The binder covered a largely nonpolar patch on a carrier domain-containing protein from Mesorhizobium sp., where a helix rich in leucine and valine lies between loops and a second, short helical stretch. Polar and charged side chains dot the edges of this patch. All structures and binding effects described here were computed, and none was measured.

Target sequence: MGGMKLIREVYTGVDWPLLDSFGEHRPSRLMQDQVTEAIYAAIEEVNLQLPHEQRLEKSLQTRFFGPDGSGLDSLGLVNLIVLVEQKVEEHAGKSISLVNDEVMSLSDSPFESVAKLSNFITSQLQS

Starting binder sequence: SKEELKKKLEKILKKLDEAQERLFELYEMTDDEKLRRLIEKMDAIAEYVKRMIKDAIKDGEASEKVLEYLLKVGILEHIILSYVIKYIEEALQ

The predicted pose of the binder on its target:
């Protein structure tokens, strides 16, 4: 009955599957799915404060800002990122800080889209 | 510390200045009205963010929490500016 059931019990009906202590591994896909759901929860809260036509879709392809100036400005983006940090902390039990000098030097911004942000957060949690 | 945060904020102000200088150069390189309006919009937002940062640095009552928030805003503003500048540079090639 091992770790998969224990993880699930500790973590709340997340689904279904998997790990921690069962001598097996928690699949990294499961962690990334949880990160993506945290981003969607943050989008849902931000959308409550946005006009209907400016609301963000809950999709991996959703871009937070576009090259044509569409999407969130820096104030809107910081509010989204702070909510994402809070949702992730609730699930992971540890604090993360996503906005710092190191991300400024990246040639490919992790804040551009849901998929990129999910990948970035997942890698931060695994290191 | 507040002193460390103010130093970081001054560094981000310089980076925003450099990005705005690049926007000005691109503005002079094109007569495409859509690109010019995009540049004007990006410059106006950058100027607004810089004003908030400058006011907070001068305000002895700004808390560490406010300075940390504004540093994140400044970093994200620079990221967005860099993204848009790259787009405009590619459009002008």
């Amino acid at each position: 009955m091992g770790g998969m059931k224990l993880i699930r019990e500790v973590y709340t009906g997340v689904d279904w599957p998997l790990l921690d202590s069962f001598g097996e591994h928690r699949p990294s896909r499961l962690m990334q799915d949880q990160v993506t759901e945290a981003i969607y929860a943050a989008i849902e809260e931000v959308n409550l404060q946005l006009p209907h036509e400016q609301r963000l879709e809950k999709s991996l392809q959703t871009r937070f800002f576009g090259p044509d100036g569409s999407g969130l400005d820096s104030l809107g983006l910081v509010n989204l990122i702070v909510l994402v940090e809070q949702k992730v902390e609730e699930h992971a039990g540890k604090s993360i800080s996503l906005v710092n000098d190191e991300v400024m030097s990246l040639s490919d911004s992790p804040f551009e889209s849901v998929a990129k942000l999910s990948n970035f957060i997942t890698s931060q949690l695994q290191s | 510390s507040k002193e460390e945060l103010k130093k970081k904020l001054e560094k981000i102000l310089k980076k925003l200045d450099e990005a705005q200088e690049r926007l000005f150069e691109l503005y002079e390189m094109t007569d495409d009205e859509k690109l010019r309006r995009l540049i004007e919009k990006m410059d106006a937002i950058a100027e607004y963010v810089k004003r908030m940062i400058k006011d907070a640095i001068k305000d002895g009552e700004a808390s560490e929490k406010v300075l940390e928030y504004l540093l994140k805003v400044g970093i994200l503003e620079h990221i967005i500016l860099s993204y848009v500048i790259k787009y405009i540079e590619e459009a002008l090639q």

The 93-residue binder made most of its contacts through its third helix, which ran from the target's V78 and E85, past its S74 and F111, to the loop carrying its F65 and P67. The binder's first helix touched the target's M104, and its second reached the target's D68, G69 and L75. Each round made one replacement in the baseline, meaning the best design up to that point, and was judged against it.

## Round 1: Y83W

With Y83W, in the binder's third helix, the design was predicted to bind more weakly. The tyrosine had hydrogen-bonded to the target's R63 and E112 while resting against its F65, G66 and P67. Tryptophan stayed against F65, P67 and E112 but lost G66 and the hydrogen bonds. The larger ring may have fitted this loop poorly, and the lost bonds need not have been the cause. The starting design remained the baseline.

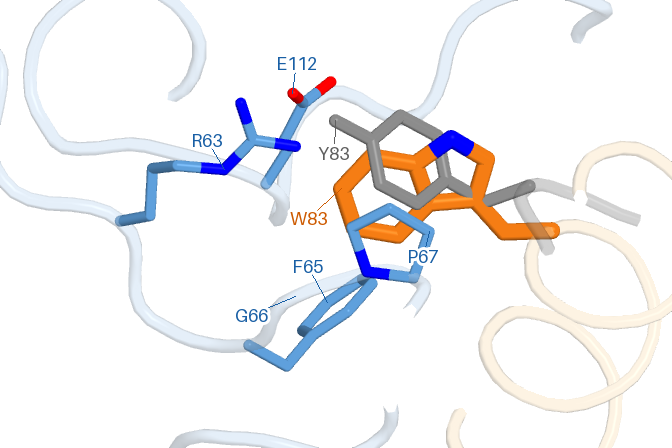
Y83W beside the target's R63, F65, P67 and E112, with the old side chain in gray, the new one in orange and target residues in blue. In every panel, a dashed line is a polar contact in that particular model; the description keeps to bonds found in a majority of the models.

## Round 2: I80M

I80M, one turn earlier in the same helix, ranked lower and was dropped. Isoleucine and methionine both lay against the target's F65, D73 and S74, so the contacts did not explain the difference. A compact, branched side chain may simply have filled this space better than a flexible one.

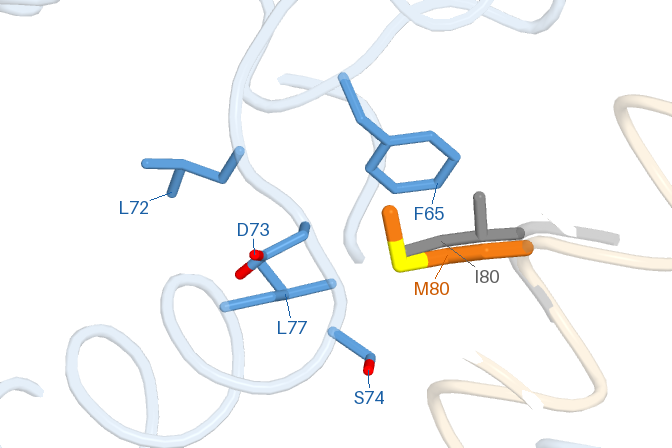
Position 80 of the binder in I80M, with the target's F65, D73 and S74.

## Round 3: I79M

The neighboring replacement, I79M, was expected to hurt and was not kept. Isoleucine had nestled among the target's V103, M104 and F111. Methionine held on to F111 but traded the other partners for F65 and S109, while the binder's L76 picked up the target's I81. Moving away from the nonpolar V103 and M104 plausibly cost more than the new contacts returned.

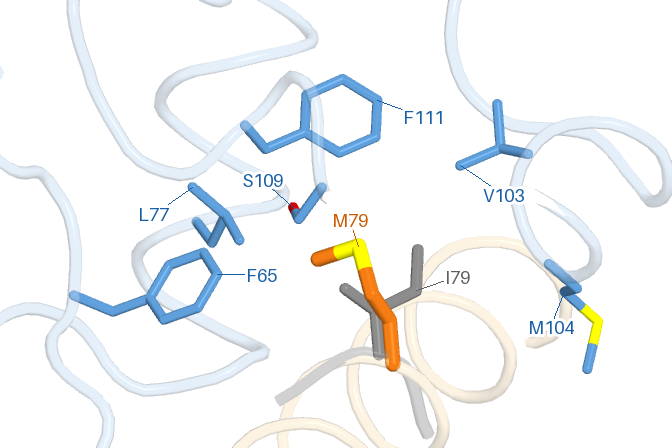
I79M among the target's F65, V103, M104, S109 and F111.

## Round 4: L76F

L76F, also in the third helix, gave weaker predicted binding. Leucine had occupied a hydrophobic pocket lined by the target's L77, V78, V99 and F111. Phenylalanine kept these partners and added S74 and I81, and the binder's K72 came against the target's V78. Touching more of the target was evidently not enough, perhaps because the rigid ring was an awkward shape for the pocket. Leucine stayed.

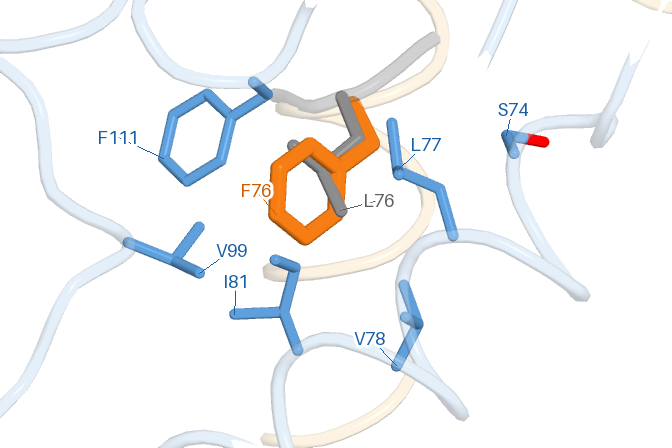
L76F with the target's S74, L77, V78, I81, V99 and F111.

## Round 5: L76E

The design carrying L76E ranked far lower and was discarded. Its placement on the target was too uncertain for any new contacts to be read. Leucine's partners, the target's L77, V78, V99 and F111, were all nonpolar, and the likely problem was the cost of burying a carboxylate among them with nothing to replace the water it would lose.

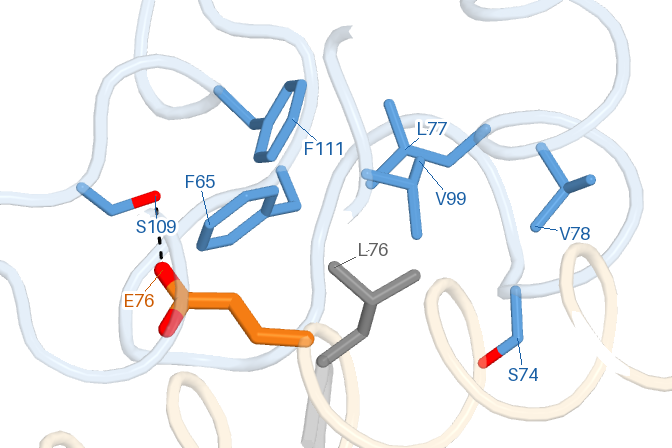
L76E at the site formed by the target's L77, V78, V99 and F111.

## Round 6: M52F

In the binder's second helix, M52F was expected to hurt. Methionine had leaned on the target's L75, whereas phenylalanine made no lasting contact with the target. The ring presumably could not follow the path of the slender methionine chain to that leucine. The baseline was unchanged.

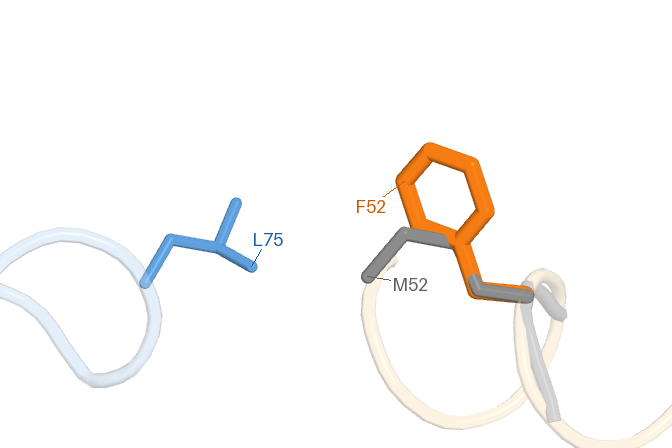
M52F and the target's L75.

## Round 7: L76M

L76M was predicted to bind more tightly and became the new baseline. Methionine retained leucine's contacts with the target's L77, V78, V99 and F111 and also reached S74, while the binder's K72 gained the target's V78. Phenylalanine had produced those same additions and ranked lower, so they could not account for the gain by themselves. A nonpolar side chain without a bulky ring probably settled into the pocket more comfortably, though the contacts did not show why it beat leucine.

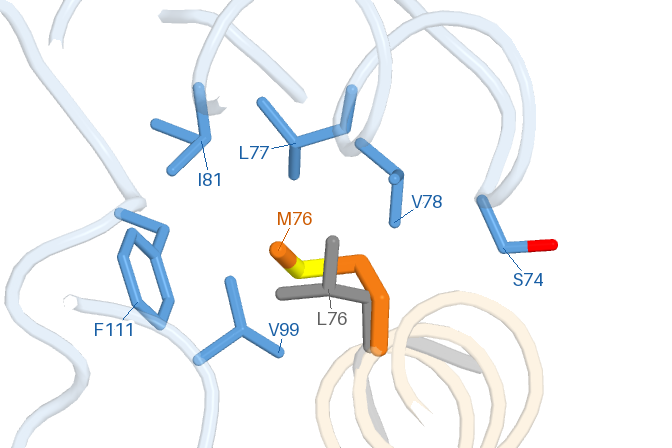
L76M surrounded by the target's S74, L77, V78, V99 and F111.

## Round 8: E77N

Predicted binding was far weaker with E77N, in the binder's third helix, and the replacement was rejected. Glutamate had formed a hydrogen bond with the target's S74. Asparagine still touched that serine but no longer bonded to it. A charged carboxylate is a stronger hydrogen-bond acceptor than a neutral amide, which may explain why another polar residue could not stand in.

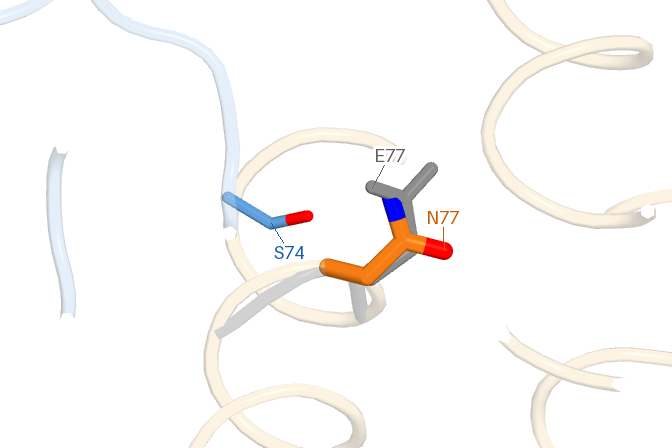
E77N next to the target's S74.

## Round 9: M76I

M76I ranked about level with the baseline, so methionine was retained. Isoleucine met the same target residues, S74, L77, V78, V99 and F111, and added I81. Its contacts matched those of phenylalanine, which had fared worse than leucine. This suggested that shape within the pocket mattered more than which residues were touched, and that more than one aliphatic shape could serve.

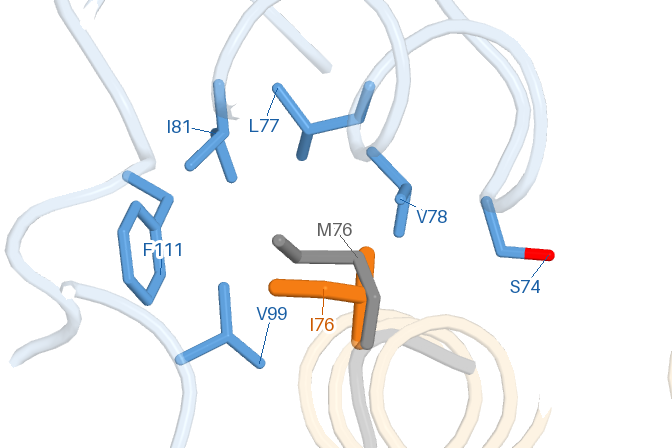
M76I with the target's S74, L77, V78, I81, V99 and F111.

## Round 10: Y83D

Y83D was expected neither to help nor to hurt, and the baseline kept its tyrosine. Aspartate gave up the hydrogen bonds to the target's R63 and E112, packed only against its F65, and brought a negative charge close to E112. The contacts did not explain why this cost so little. The result did suggest that the hydrogen bonds were dispensable, leaving bulk as the likelier trouble with tryptophan.

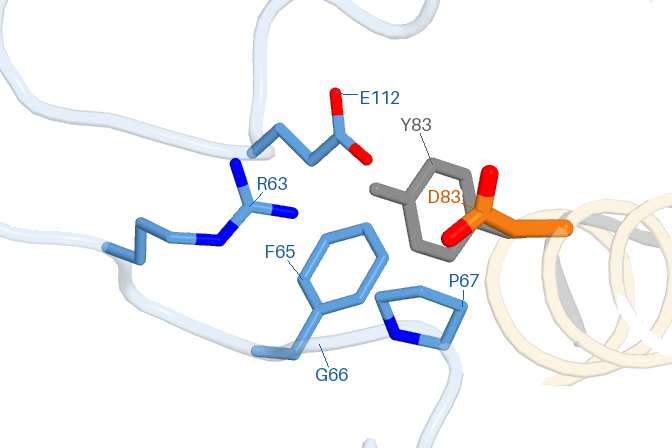
Y83D near the target's R63, F65 and E112.

## Round 11: K11N

K11N, in the binder's first helix, left predicted binding essentially unchanged and was not adopted. Neither lysine nor asparagine was in sustained contact with the target, so removing the positive charge apparently disturbed nothing the interface relied on.

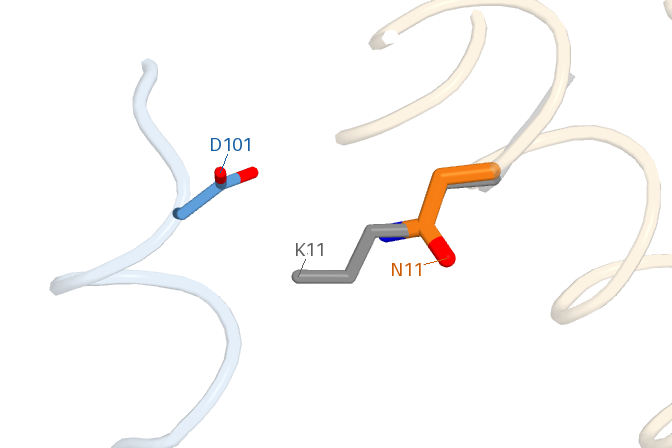
K11N, shown with the target's D101.

## Round 12: Y83E

With Y83E the design ranked about the same, and it was not carried forward. Like aspartate, glutamate lost the tyrosine's hydrogen bonds, kept its packing on the target's F65 and sat near the like-charged E112. The binder's Y87 also gained a contact with the target's D68. Tolerance of both acids suggested a site open enough for water to screen the repulsion.

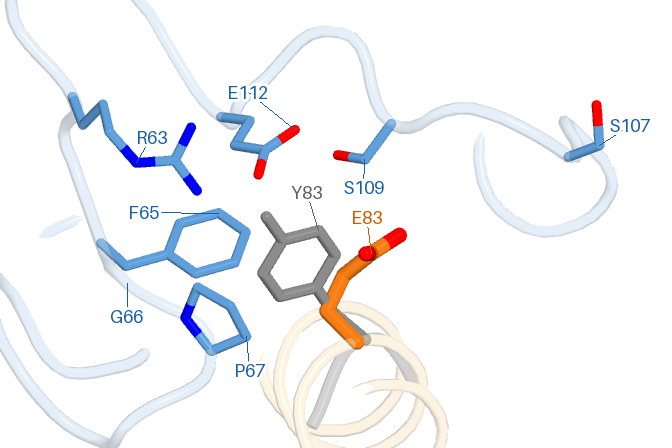
Y83E with the target's R63, F65, P67 and E112.

## Round 13: E77V

E77V was expected to hurt greatly, and glutamate stayed. No reliable arrangement of the complex emerged, so valine's contacts were unknown. Its side chain, however, could not supply the hydrogen bond that glutamate made to the target's S74. Together with the asparagine result, this pointed to that bond as an anchor of the interface.

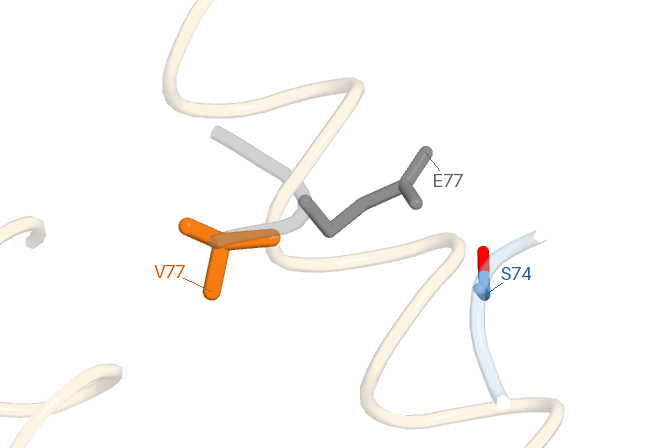
E77V and the target's S74.

## Round 14: E77D

The design with E77D was predicted to bind about as tightly as the baseline, which was left as it was. Aspartate preserved both the packing against the target's S74 and the hydrogen bond to it. Asparagine is nearly the same size and had ranked far lower, so the carboxylate seemed to matter much more than the length of the side chain.

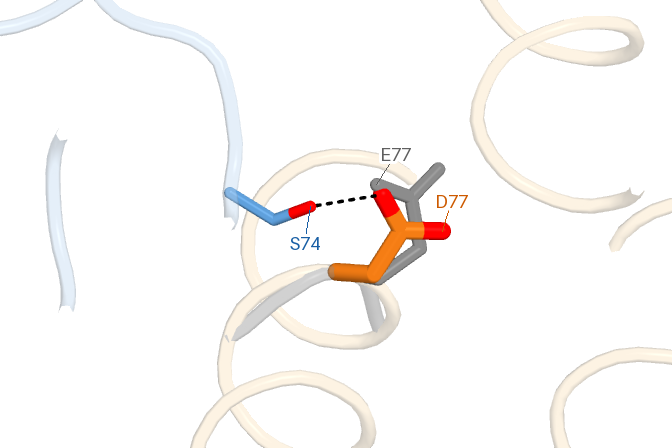
E77D beside the target's S74.

## Round 15: I45R

I45R, in the binder's second helix, ranked higher and joined L76M in the baseline. Isoleucine had made no persistent contact with the target. Arginine reached across to hydrogen-bond with the backbone of the target's G69 and lie against its D73. Its long chain and donor-rich tip suited a loop with exposed backbone, and the gain probably came from this added attachment. A positive charge near the acidic D73 may also have contributed.

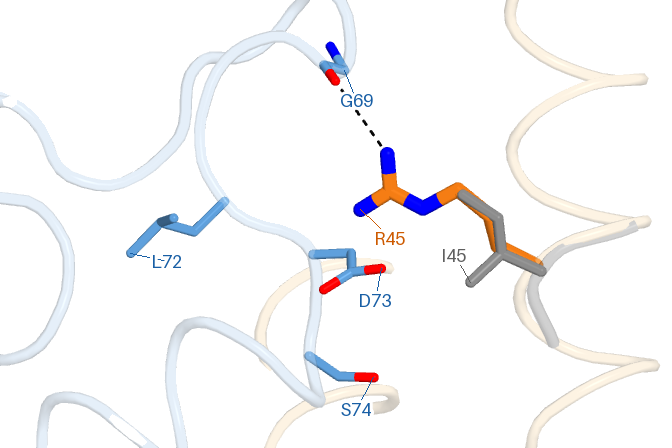
I45R with the target's G69, L72, D73 and S74.

## Round 16: K72R

No real change in binding was predicted for K72R, in the third helix, and lysine was kept. Both side chains lay along the target's V78 and V99 and formed a salt bridge with its E85. Elsewhere, the binder's I79 regained a contact with the target's V103. Either residue apparently offered what this spot could use, a nonpolar stem ending in a positive charge.

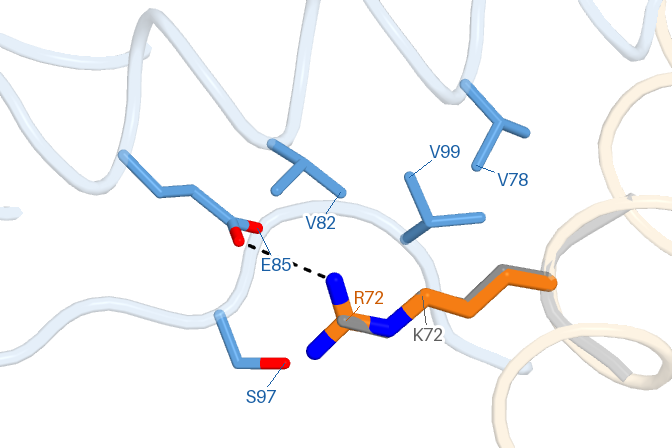
K72R with the target's V78, E85 and V99.

## Round 17: Y69M

Y69M, one turn earlier in that helix, ranked on a par with the baseline and was set aside. Tyrosine had packed on the target's V78 and hydrogen-bonded to its N79, while methionine only grazed V78 and V82. The binder's M52 lost the target's L75, and its I79 gained the target's V103. These shifts may have offset each other, or the tyrosine may have contributed little.

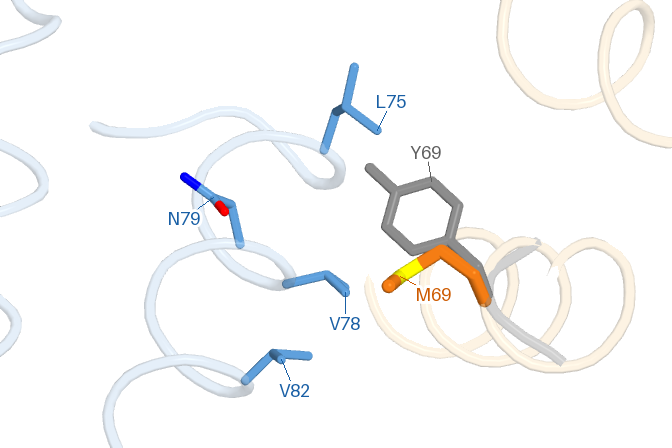
Y69M alongside the target's L75, V78, N79 and V82.

## Round 18: K15Q

K15Q, in the first helix, was expected to make little difference and was not retained. Lysine had rested on the target's M104, which glutamine merely brushed. The binder's I12, I75, H78 and I79 also lay against that methionine, which may have made the lysine's share easy to spare.

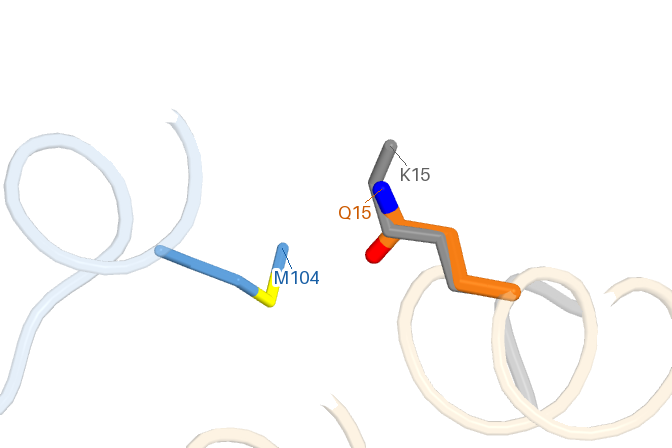
K15Q next to the target's M104.

## What the predictions favor

The best design overall carried L76M + I45R. It ranked far higher than the starting design, and its interface was modelled with confidence.

Final binder sequence: SKEELKKKLEKILKKLDEAQERLFELYEMTDDEKLRRLIEKMDARAEYVKRMIKDAIKDGEASEKVLEYLLKVGIMEHIILSYVIKYIEEALQ

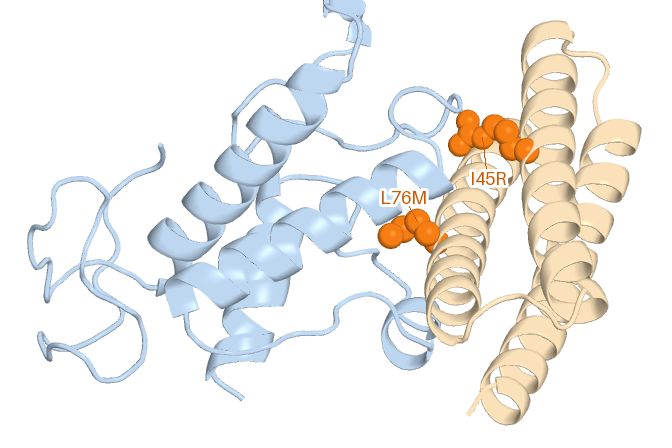
The whole final complex, with the target in pale blue, the binder in pale orange and the side chains that differ from the start as orange spheres.

The predictions favored a helix that presents a nonpolar side chain and an acid side by side. Binder position 76 suited methionine or isoleucine in the pocket of the target's L77, V78, V99 and F111. Position 77 called for glutamate or aspartate to hydrogen-bond with the target's S74. Around this pair, isoleucine outranked methionine at binder positions 79 and 80, and methionine outranked phenylalanine at 52, facing the target's L75.

At the rim, the predictions favored arginine at binder position 45, reaching the target's G69 and D73, and accepted lysine or arginine at 72, opposite the target's E85. Binder positions 11, 15 and 69 tolerated the replacements tried, and 83 accepted either acid in place of tyrosine.

The changes to avoid, on these predictions, were larger aromatic side chains at binder positions 52, 76 and 83 and, above all, a negative charge in the pocket at 76 or the loss of the carboxylate at 77.